# Designing an antibody against a PII-like protein

Target, a nitrogen regulatory protein PII-like protein from Gammaproteobacteria: MKEIKAYIRAHRTDAVIDALTALPDLPAIAVVPLKEIAHGVDGGRLRTVDMVKLEIDVADAQVEPVVDALLAAARTGAGHPGDGKIQISDVAASVDIASGRRV

Starting antibody Fv, with VH and VL each numbered sequentially: VH: QVQLVQSGAEVKKPGSSVKVSCKASGGNFSRYTISWVRQAPGQGLEYLGWIWVVVDETKYNEKFKGRVTITADKSTSTAYMELSSLRSEDTAVYYCARLKYLSGDPNEDESYWGQGTMVTVSS VL: DVVMTQSPLSLPVTLGQPASISCRSSQSLVNVLGIIKLYWFQQRPGQSPRRLIYKVSNRDSGVPDRFSGSGSGTDFTLKISRVEAEDVGVYYCMQNLNHSITFGQGTKLEIK

Computed backbone of the complex, before any changes:
């Protein structure tokens, strides 16, 4: 099982959630608003960018379709600096709070 | 500039099938959603289904499930809608359109429609 | 299925006068993010439809500001502040809440 973390521009959130919910068998999506502190394109001046982090637990086979959906929906135009990033990590264990079941 | 150009009018017999094409130009076809909508003479708009080309996912109106198939060909930037087991009440203008913003296109809040394809079903 | 009900279905209007078209949905069109998935389309005689308004109240590029949309929950309105001859056609509301698109029946706007 993998966890996908996607950092996207806040104004893209509706489009990205619509895209992800169009996929079959998608598990729950955690949506976390945040502010990113970054340098501008010239590298000098710090700025605040409104972003959203999406956290999605997926089966290994679902990783590619989810990443494709994220890239298609989260890009501005053909892609611009600051559009975000996608991180994929292994999940060693998951425990359901209600039942205590381990997966 | 985004354009959707559809195939020409068709006359079909009951029980046969029709396949309408929708060629896209101007923009990234792989990022498009393509929706199919029909309009019988003097009637309103009726949704058939859509395809999201980048992930090859389709959704269909349950009314047409089993009779409609929507596909896309990335190499030719063309979407297709095939309707089988045709009946006289399927006589309509069939439109392809970009109605959903699943594509991530920066102009996703604009809609584009094809010119329509008249399909006439008569014995 | 979400049923979209428009009224009136026929709307004769004098040039320069306001027009108002109502659309009611059988269920709330608010998604899990609080965004209302309601859209308005115009179809002029002999033409393909075009979108006028997205997400209740946002005008598409090139749509005159005499067109405005409003509403919440299940009740929505398209207004034309001053009808012009080019506004003749059929107007449709559309919902796109859960990837299941449905249209209203249409409202035919005519100049009387």
């Amino acid at each position: 099982m993998k966890e996908i973390k996607a950092y996207i521009r806040a104004h893209r959130t509706d489009a990205v959630i619509d895209a992800l919910t169009a996929l079959p068998d998608l598990p729950a999506i955690a949506v976390v608003p945040l502010k990113e502190i970054a340098h501008g394109v010239d590298g000098g001046r710090l700025r605040t960018v409104d972003m959203v982090k999406l956290e999605i637990d997926v089966a290994d086979a679902q990783v590619e379709p989810v990443v494709d959906a994220l890239l298609a929906a989260a890009r501005t135009g053909a892609g611009h600096p600051g559009d975000g990033k996608i991180q994929i990590s292994d999940v060693a264990a998951s425990v359901d709070i209600a039942s205590g079941r381990r997966v | 500039q985004v354009q959707l150009v559809q195939s020409g009018a068709e006359v079909k017999k009951p029980g046969s099938s029709v396949k309408v094409s929708c060629k896209a130009s101007g923009g990234n076809f792989s990022r498009y959603t393509i929706s199919w909508v029909r309009q019988a003479p003097g009637q309103g708009l009726e949704y058939l289904g859509w395809i999201w080309v980048v992930v090859d996912e389709t959704k269909y109106n349950e009314k047409f499930k089993g009779r409609v198939t929507i596909t896309a060909d990335k190499s030719t930037s063309t979407a297709y809608m095939e309707l089988s087991s045709l009946r006289s009440e399927d006589t309509a203008v069939y439109y392809c359109a970009r109605l959903k913003y699943l594509s991530g296109d920066p102009n996703e809040d604009e809609s584009y429609w094809g010119q329509g394809t008249m399909v006439t079903v008569s014995s | 299925d979400v049923v979209m009900t428009q009224s009136p279905l026929s709307l004769p209007v004098t040039l320069g006068q306001p027009a108002s078209i109502s659309c009611r949905s059988s269920q709330s069109l608010v998604n899990v993010l609080g965004i209302i998935k309601l859209y308005w389309f115009q179809q002029r005689p002999g033409q393909s439809p075009r979108r006028l308004i997205y997400k209740v109240s946002n005008r598409d590029s090139g749509v005159p500001d005499r067109f405005s949309g409003s509403g919440s929950g299940t009740d929505f309105t398209l207004k034309i502040s001053r009808v012009e001859a080019e506004d003749v056609g059929v107007y449709y509301c559309m919902q796109n809440l859960n990837h299941s698109i449905t249209f209203g029946q249409g409202t035919k706007l005519e100049i009387k």

Every structure and binding outcome described here is computed rather than measured.

## Step 1: VH W52N/E57V/L102R

Q: In the starting template, VH W52 lies against target A19, A69 and A72, VH E57 against target P24, and VH L102 against target D18 and A19. Does W52N/E57V/L102R tend to improve or spoil binding?

A: It tends to spoil predicted binding, so the template stays. The variant cannot be placed reliably. Polar and charged replacements may suit the alanine-rich surface poorly, but no mutation is isolated.

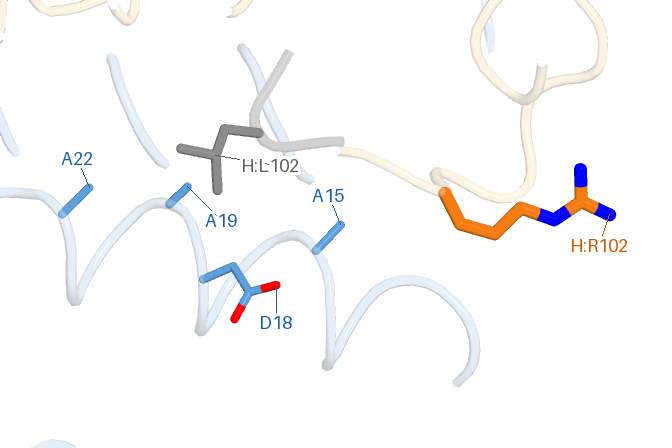
VH L102R laid onto the template's pose, with the old side chain gray, the new one orange, and target A15, D18, A19 and A22 blue. In every panel, a dashed line is a polar contact in that particular model; the text follows the consensus of the predictions, so the two can differ.

## Step 2: VH W52F

Q: VH W52, in CDR-H2, covers target A19, A69 and A72. Would W52F hurt the antibody's grip?

A: No, it is predicted to improve it, and W52F joins the template. Phenylalanine covers the same alanines, although VH L102 leaves target A19 and VL H99 loses a hydrogen bond to target A22. The smaller ring may fit more easily.

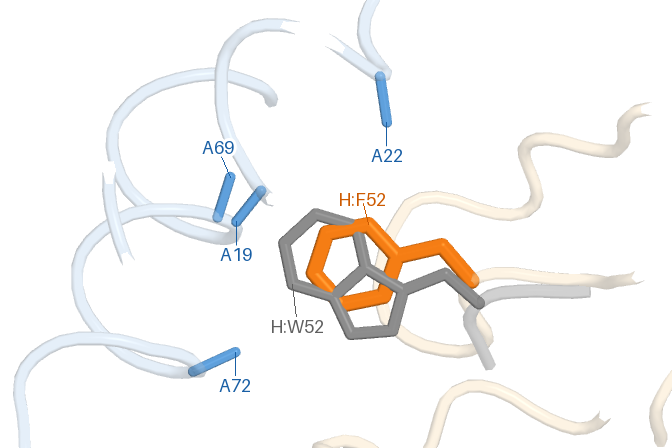
VH W52F with target A19, A22, A69 and A72.

## Step 3: VH Y101R/E108D and VL L33Y

Q: VH Y101 grazes target D18, VH E108 contacts target T76 and G77, and VL L33 rests on target T13, D14 and I17. Is Y101R/E108D with L33Y positive, negative or null for affinity?

A: Strongly negative, the prediction suggests, and no dependable binding arrangement emerges. Tyrosine might crowd its site, or the shorter aspartate might miss the backbone of target G77.

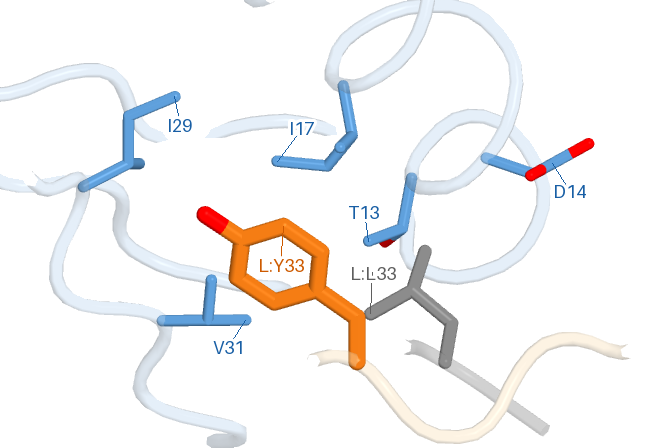
VL L33Y with target T13, D14 and I17.

## Step 4: VH S103W and VL K55N/H99K

Q: VH S103 hydrogen-bonds to target R12, VL K55 pairs with target D14, and VL H99 hydrogen-bonds to target T21. Is a colleague right that S103W with K55N/H99K binds more poorly than the template?

A: Yes, predicted binding is far poorer. VH W103 and VL N55 only brush the target, while VL K99 touches just target D18. Losing the salt bridge and hydrogen bonds together is a likely cause.

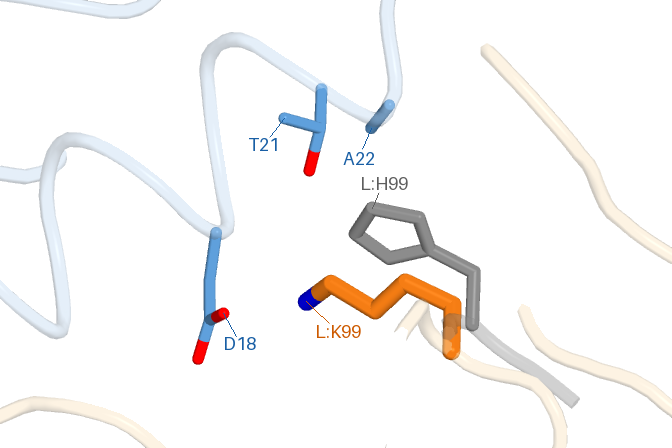
VL H99K with target D18, T21 and A22.

## Step 5: VH L102F

Q: VH L102, in CDR-H3, now only skims target R12. How would you characterise the effect of L102F?

A: Neutral: modelled binding is about the same, and leucine stays. The ring reaches target D18 and A19, but the added contact brings no clear gain.

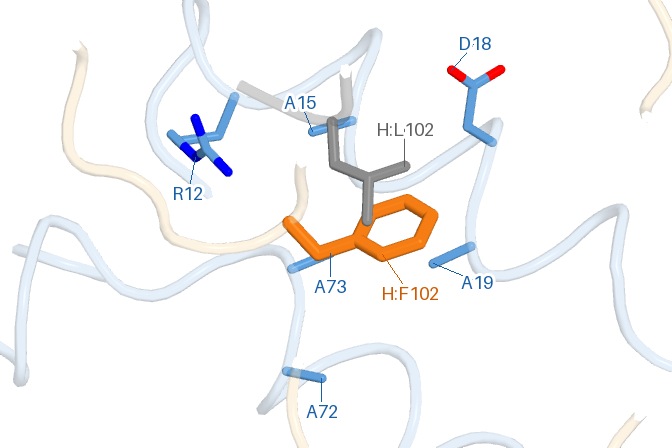
VH L102F with target R12, A15, D18 and A19.

## Step 6: VH E57Y/G104S and VL H99G

Q: VH E57 rests on target P24, VH G104 grazes target R12, and VL H99 contacts target D18, T21 and A22. Does E57Y/G104S with H99G tend to improve or spoil binding?

A: It spoils predicted binding badly, leaving the antibody's placement uncertain. Glycine cannot make a side-chain hydrogen bond to target T21, which may matter, though the VH mutations could also contribute.

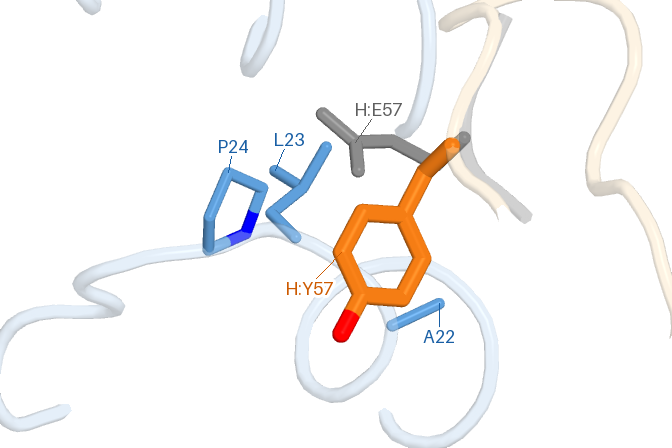
VH E57Y with target A22, L23 and P24.

## Step 7: VL I35V

Q: VL I35, in CDR-L1, sits against target D14. Would I35V hurt the grip?

A: No, binding is expected to hold steady, and the template is unchanged. Valine still touches target D14, so isoleucine's extra carbon seems dispensable.

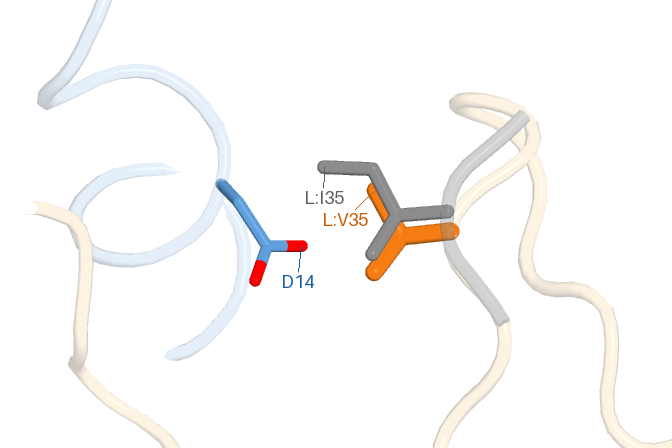
VL I35V with target D14.

## Step 8: VH V54A/L102F and VL H99G

Q: VH V54 touches target D68 and A72, VH L102 skims target R12, and VL H99 hydrogen-bonds to target T21. Would you rate V54A/L102F with H99G positive, negative or null?

A: Negative, by a wide predicted margin, with no trustworthy model of the complex. Since L102F alone is neutral, suspicion falls on trimming VH V54, VL H99 or both.

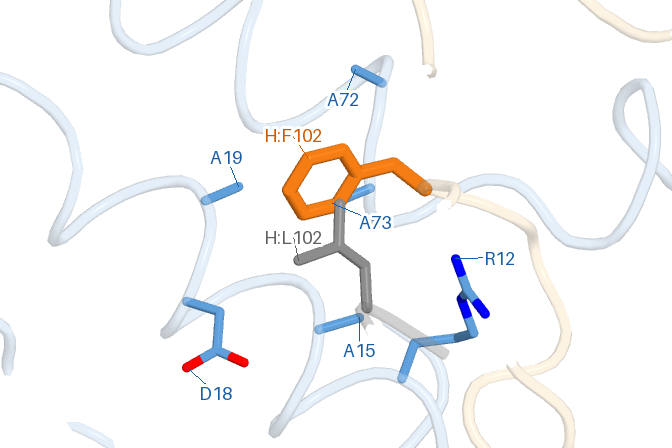
VH L102F laid onto the template's pose, with target R12, A15, D18 and A19.

## Step 9: VH R31F/L102F and VL H99N

Q: VH R31, in CDR-H1, hydrogen-bonds to the backbone of target A72, R75 and G77 and lies near target R12. VH L102 skims that arginine, and VL H99 contacts target D18, T21 and A22. Is it true that R31F/L102F with H99N binds more poorly?

A: No, it is predicted to bind more strongly, and all three enter the template. VH F31 lies on target L71, A72 and R75, and VH F102 on target A15, D18, A19 and A73. VL N99 hydrogen-bonds to target T21 and the D18 backbone. Less charge repulsion and more nonpolar contact may both help, but the credit cannot be divided.

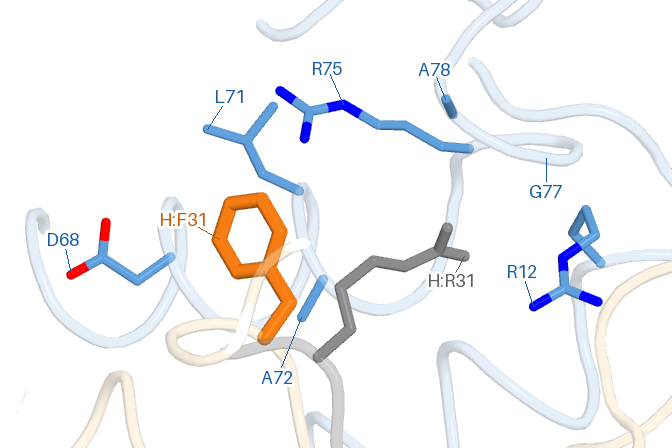
VH R31F with target R12, L71, A72, R75 and G77.

## Step 10: VH Y32F/K100L and VL I35V

Q: VH Y32 and K100 make no lasting target contact, while VL I35 touches target D14. How would you characterise Y32F/K100L with I35V?

A: Favourable: computed binding improves, and this becomes the template. VH F32 and L100 also lack stable contacts, and VL V35 still meets target D14, so contacts do not explain the gain. The VH mutations may influence loop shape.

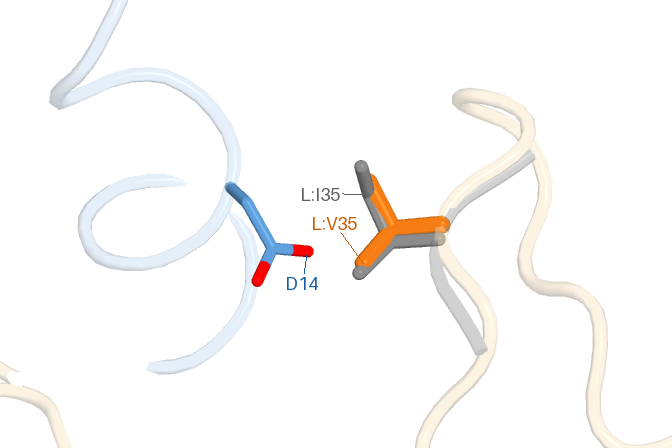
VL I35V beside target D14.

## Step 11: VH F52L

Q: VH F52 covers target A19, A69 and A72. Does F52L tend to improve or spoil binding?

A: It is predicted to spoil it severely. Leucine only brushes target A19 and A72. Being hydrophobic is apparently not enough: a flat ring probably spans these small side chains better.

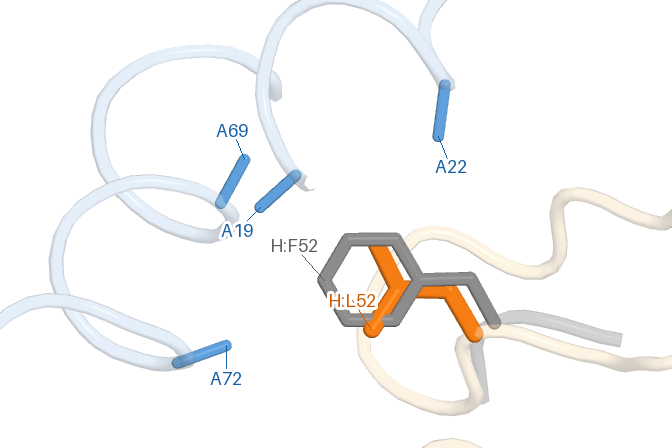
VH F52L with target A19, A22, A69 and A72.

## Step 12: VH F31L

Q: VH F31 lies on target L71, A72 and R75. Would F31L hurt the grip?

A: Yes, it is expected to weaken binding. Leucine keeps only target A72, presumably because it lacks the ring's reach.

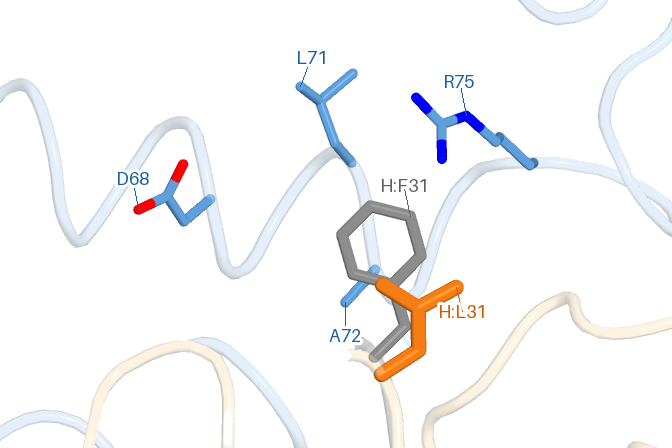
VH F31L with target D68, L71, A72 and R75.

## Step 13: VH V54K

Q: VH V54, in CDR-H2, rests against target D68. Is V54K positive, negative or null for affinity?

A: Strongly negative in the prediction, and the antibody has no well-defined position. Lysine could in principle pair with aspartate, but this spot may have too little room for a long, charged side chain.

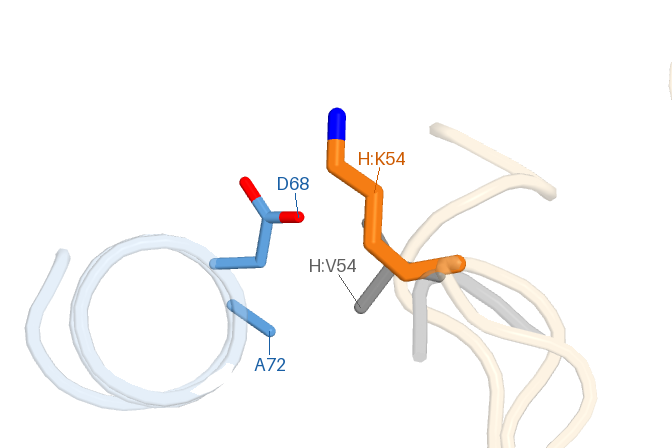
VH V54K laid onto the template's pose, with target D68 and A72.

## Step 14: VL V35I

Q: VL V35 touches target D14. Is a colleague right to think that V35I binds more poorly than the template?

A: No, predicted binding is comparable, and valine stays. Isoleucine makes the same contact, which suggests that the gain in step 10 comes from one or both VH mutations.

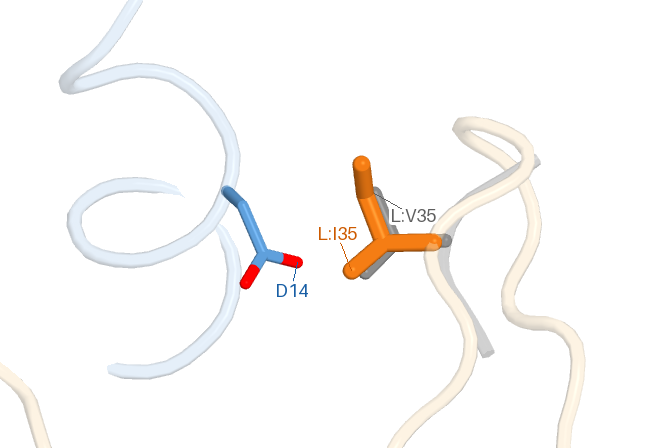
VL V35I with target D14.

## Step 15: VH F31L/G104D and VL V35R

Q: VH F31 contacts target L71, A72 and R75, VH G104 shares a backbone hydrogen bond with target G77, and VL V35 touches target D14. How would you characterise F31L/G104D with V35R?

A: Unfavourable: modelled binding suffers. VH L31 keeps only target A72, while VL R35 still touches target D14. VH D104 bonds to the backbone of target H11 and nears the like-charged D14, and VH F102 loses its contacts as VH Y101 takes over target D18 and A19. F31L is harmful alone, so the other mutations' share is unclear.

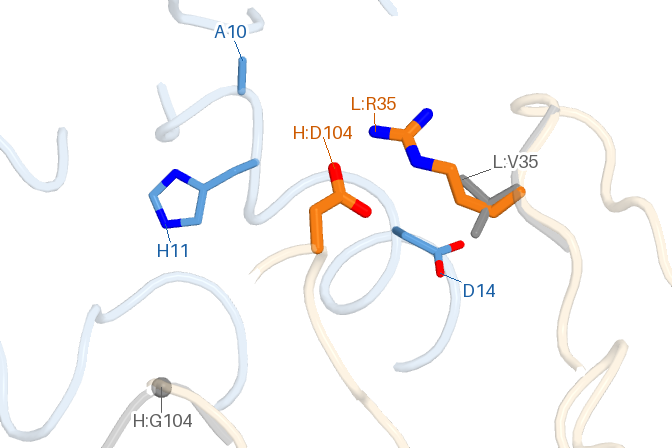
VH G104D and VL V35R, with the template laid onto the new pose, beside target A10, H11 and D14.

## Step 16: VH F102E

Q: VH F102 covers target D18, A19 and A22, and its backbone hydrogen-bonds to target R12. Does F102E tend to improve or spoil binding?

A: It tends to spoil predicted binding. Glutamate keeps the backbone bond but loses the ring's packing and brings a negative charge near target D14. These costs probably outweigh the loop's new contacts with target G77 and H80.

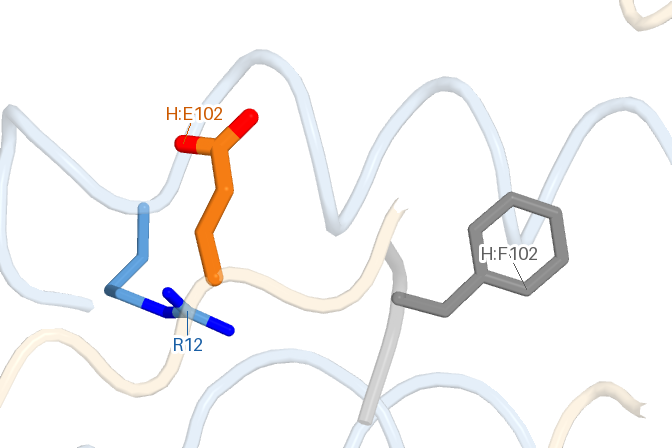
VH F102E, with the template laid onto the new pose, beside target R12.

## Step 17: VH F31R/F52W/G104S

Q: VH F31 and F52 meet the target helices around A72 and A19, and VH G104 bonds to target G77. Would F31R/F52W/G104S hurt the grip?

A: Yes, it is predicted to weaken binding greatly. VH R31 bonds to the backbone of target A72 and G77, VH W52 covers target A19, A22 and A69, and VH S104 merely grazes target R12. VH V54 and V55 lose target D68 and P65 respectively. The larger ring may displace CDR-H2, though any of the mutations could contribute.

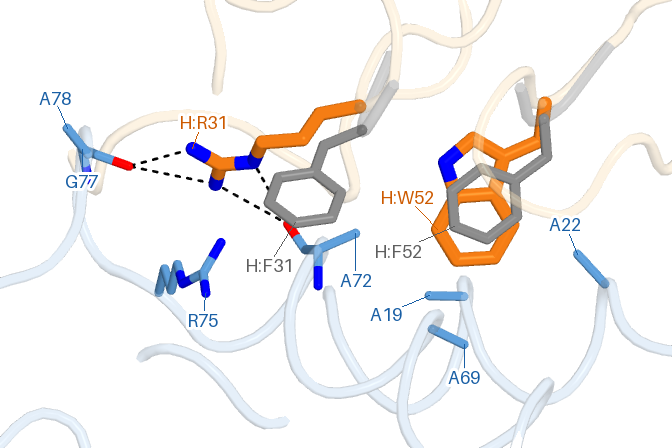
VH F31R/F52W with target A19, A22, A69, A72 and G77.

## The resulting design

The best design is the template from step 10, carrying VH R31F/Y32F/W52F/K100L/L102F and VL I35V/H99N. It is predicted to bind far better than the start, with a confidently modelled interface.

Final sequence: VH: QVQLVQSGAEVKKPGSSVKVSCKASGGNFSFFTISWVRQAPGQGLEYLGWIFVVVDETKYNEKFKGRVTITADKSTSTAYMELSSLRSEDTAVYYCARLLYFSGDPNEDESYWGQGTMVTVSS VL: DVVMTQSPLSLPVTLGQPASISCRSSQSLVNVLGVIKLYWFQQRPGQSPRRLIYKVSNRDSGVPDRFSGSGSGTDFTLKISRVEAEDVGVYYCMQNLNNSITFGQGTKLEIK

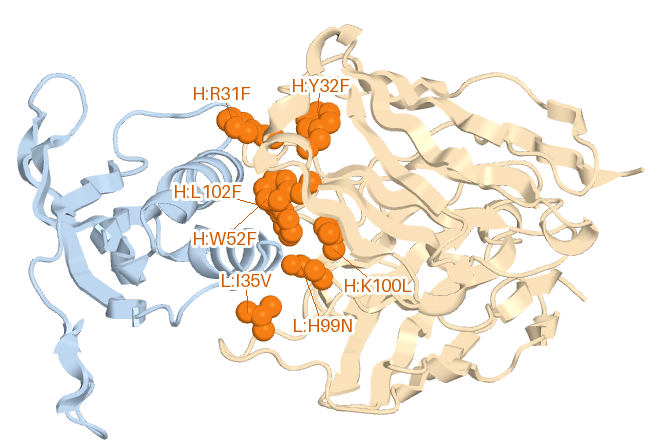
The final complex, with the target pale blue, the antibody pale orange and side chains that differ from the start as orange spheres.

## What this target wants from a binder

The predictions favour phenylalanine against the target's alanine-rich helices. At VH 52 it beats both tryptophan and leucine, and at VH 31 it beats leucine. At VH 102 it beats glutamate, though alone it does no better than leucine. Compact VH V54 and V55 extend this surface to target L23, P65 and D68. VH F32 and L100 appear to help indirectly, singly or together.

Polar contacts complete the favoured interface. VL K37 and K55 form salt bridges with target D14, with VL K37 also reaching target D18, and VL N31 hydrogen-bonds to target D14. VL 99 seems to need a hydrogen-bonding partner for target T21, such as asparagine or histidine, while VL 35 accepts valine or isoleucine. The backbones of VH G104 and D105 hold target G77.

The predictions argue against lysine at VH 54, glutamate at VH 102, and leucine at VH 31 or 52. Replacing VH G104, or putting glycine or lysine at VL 99, also looks risky, although those mutations appear only alongside others.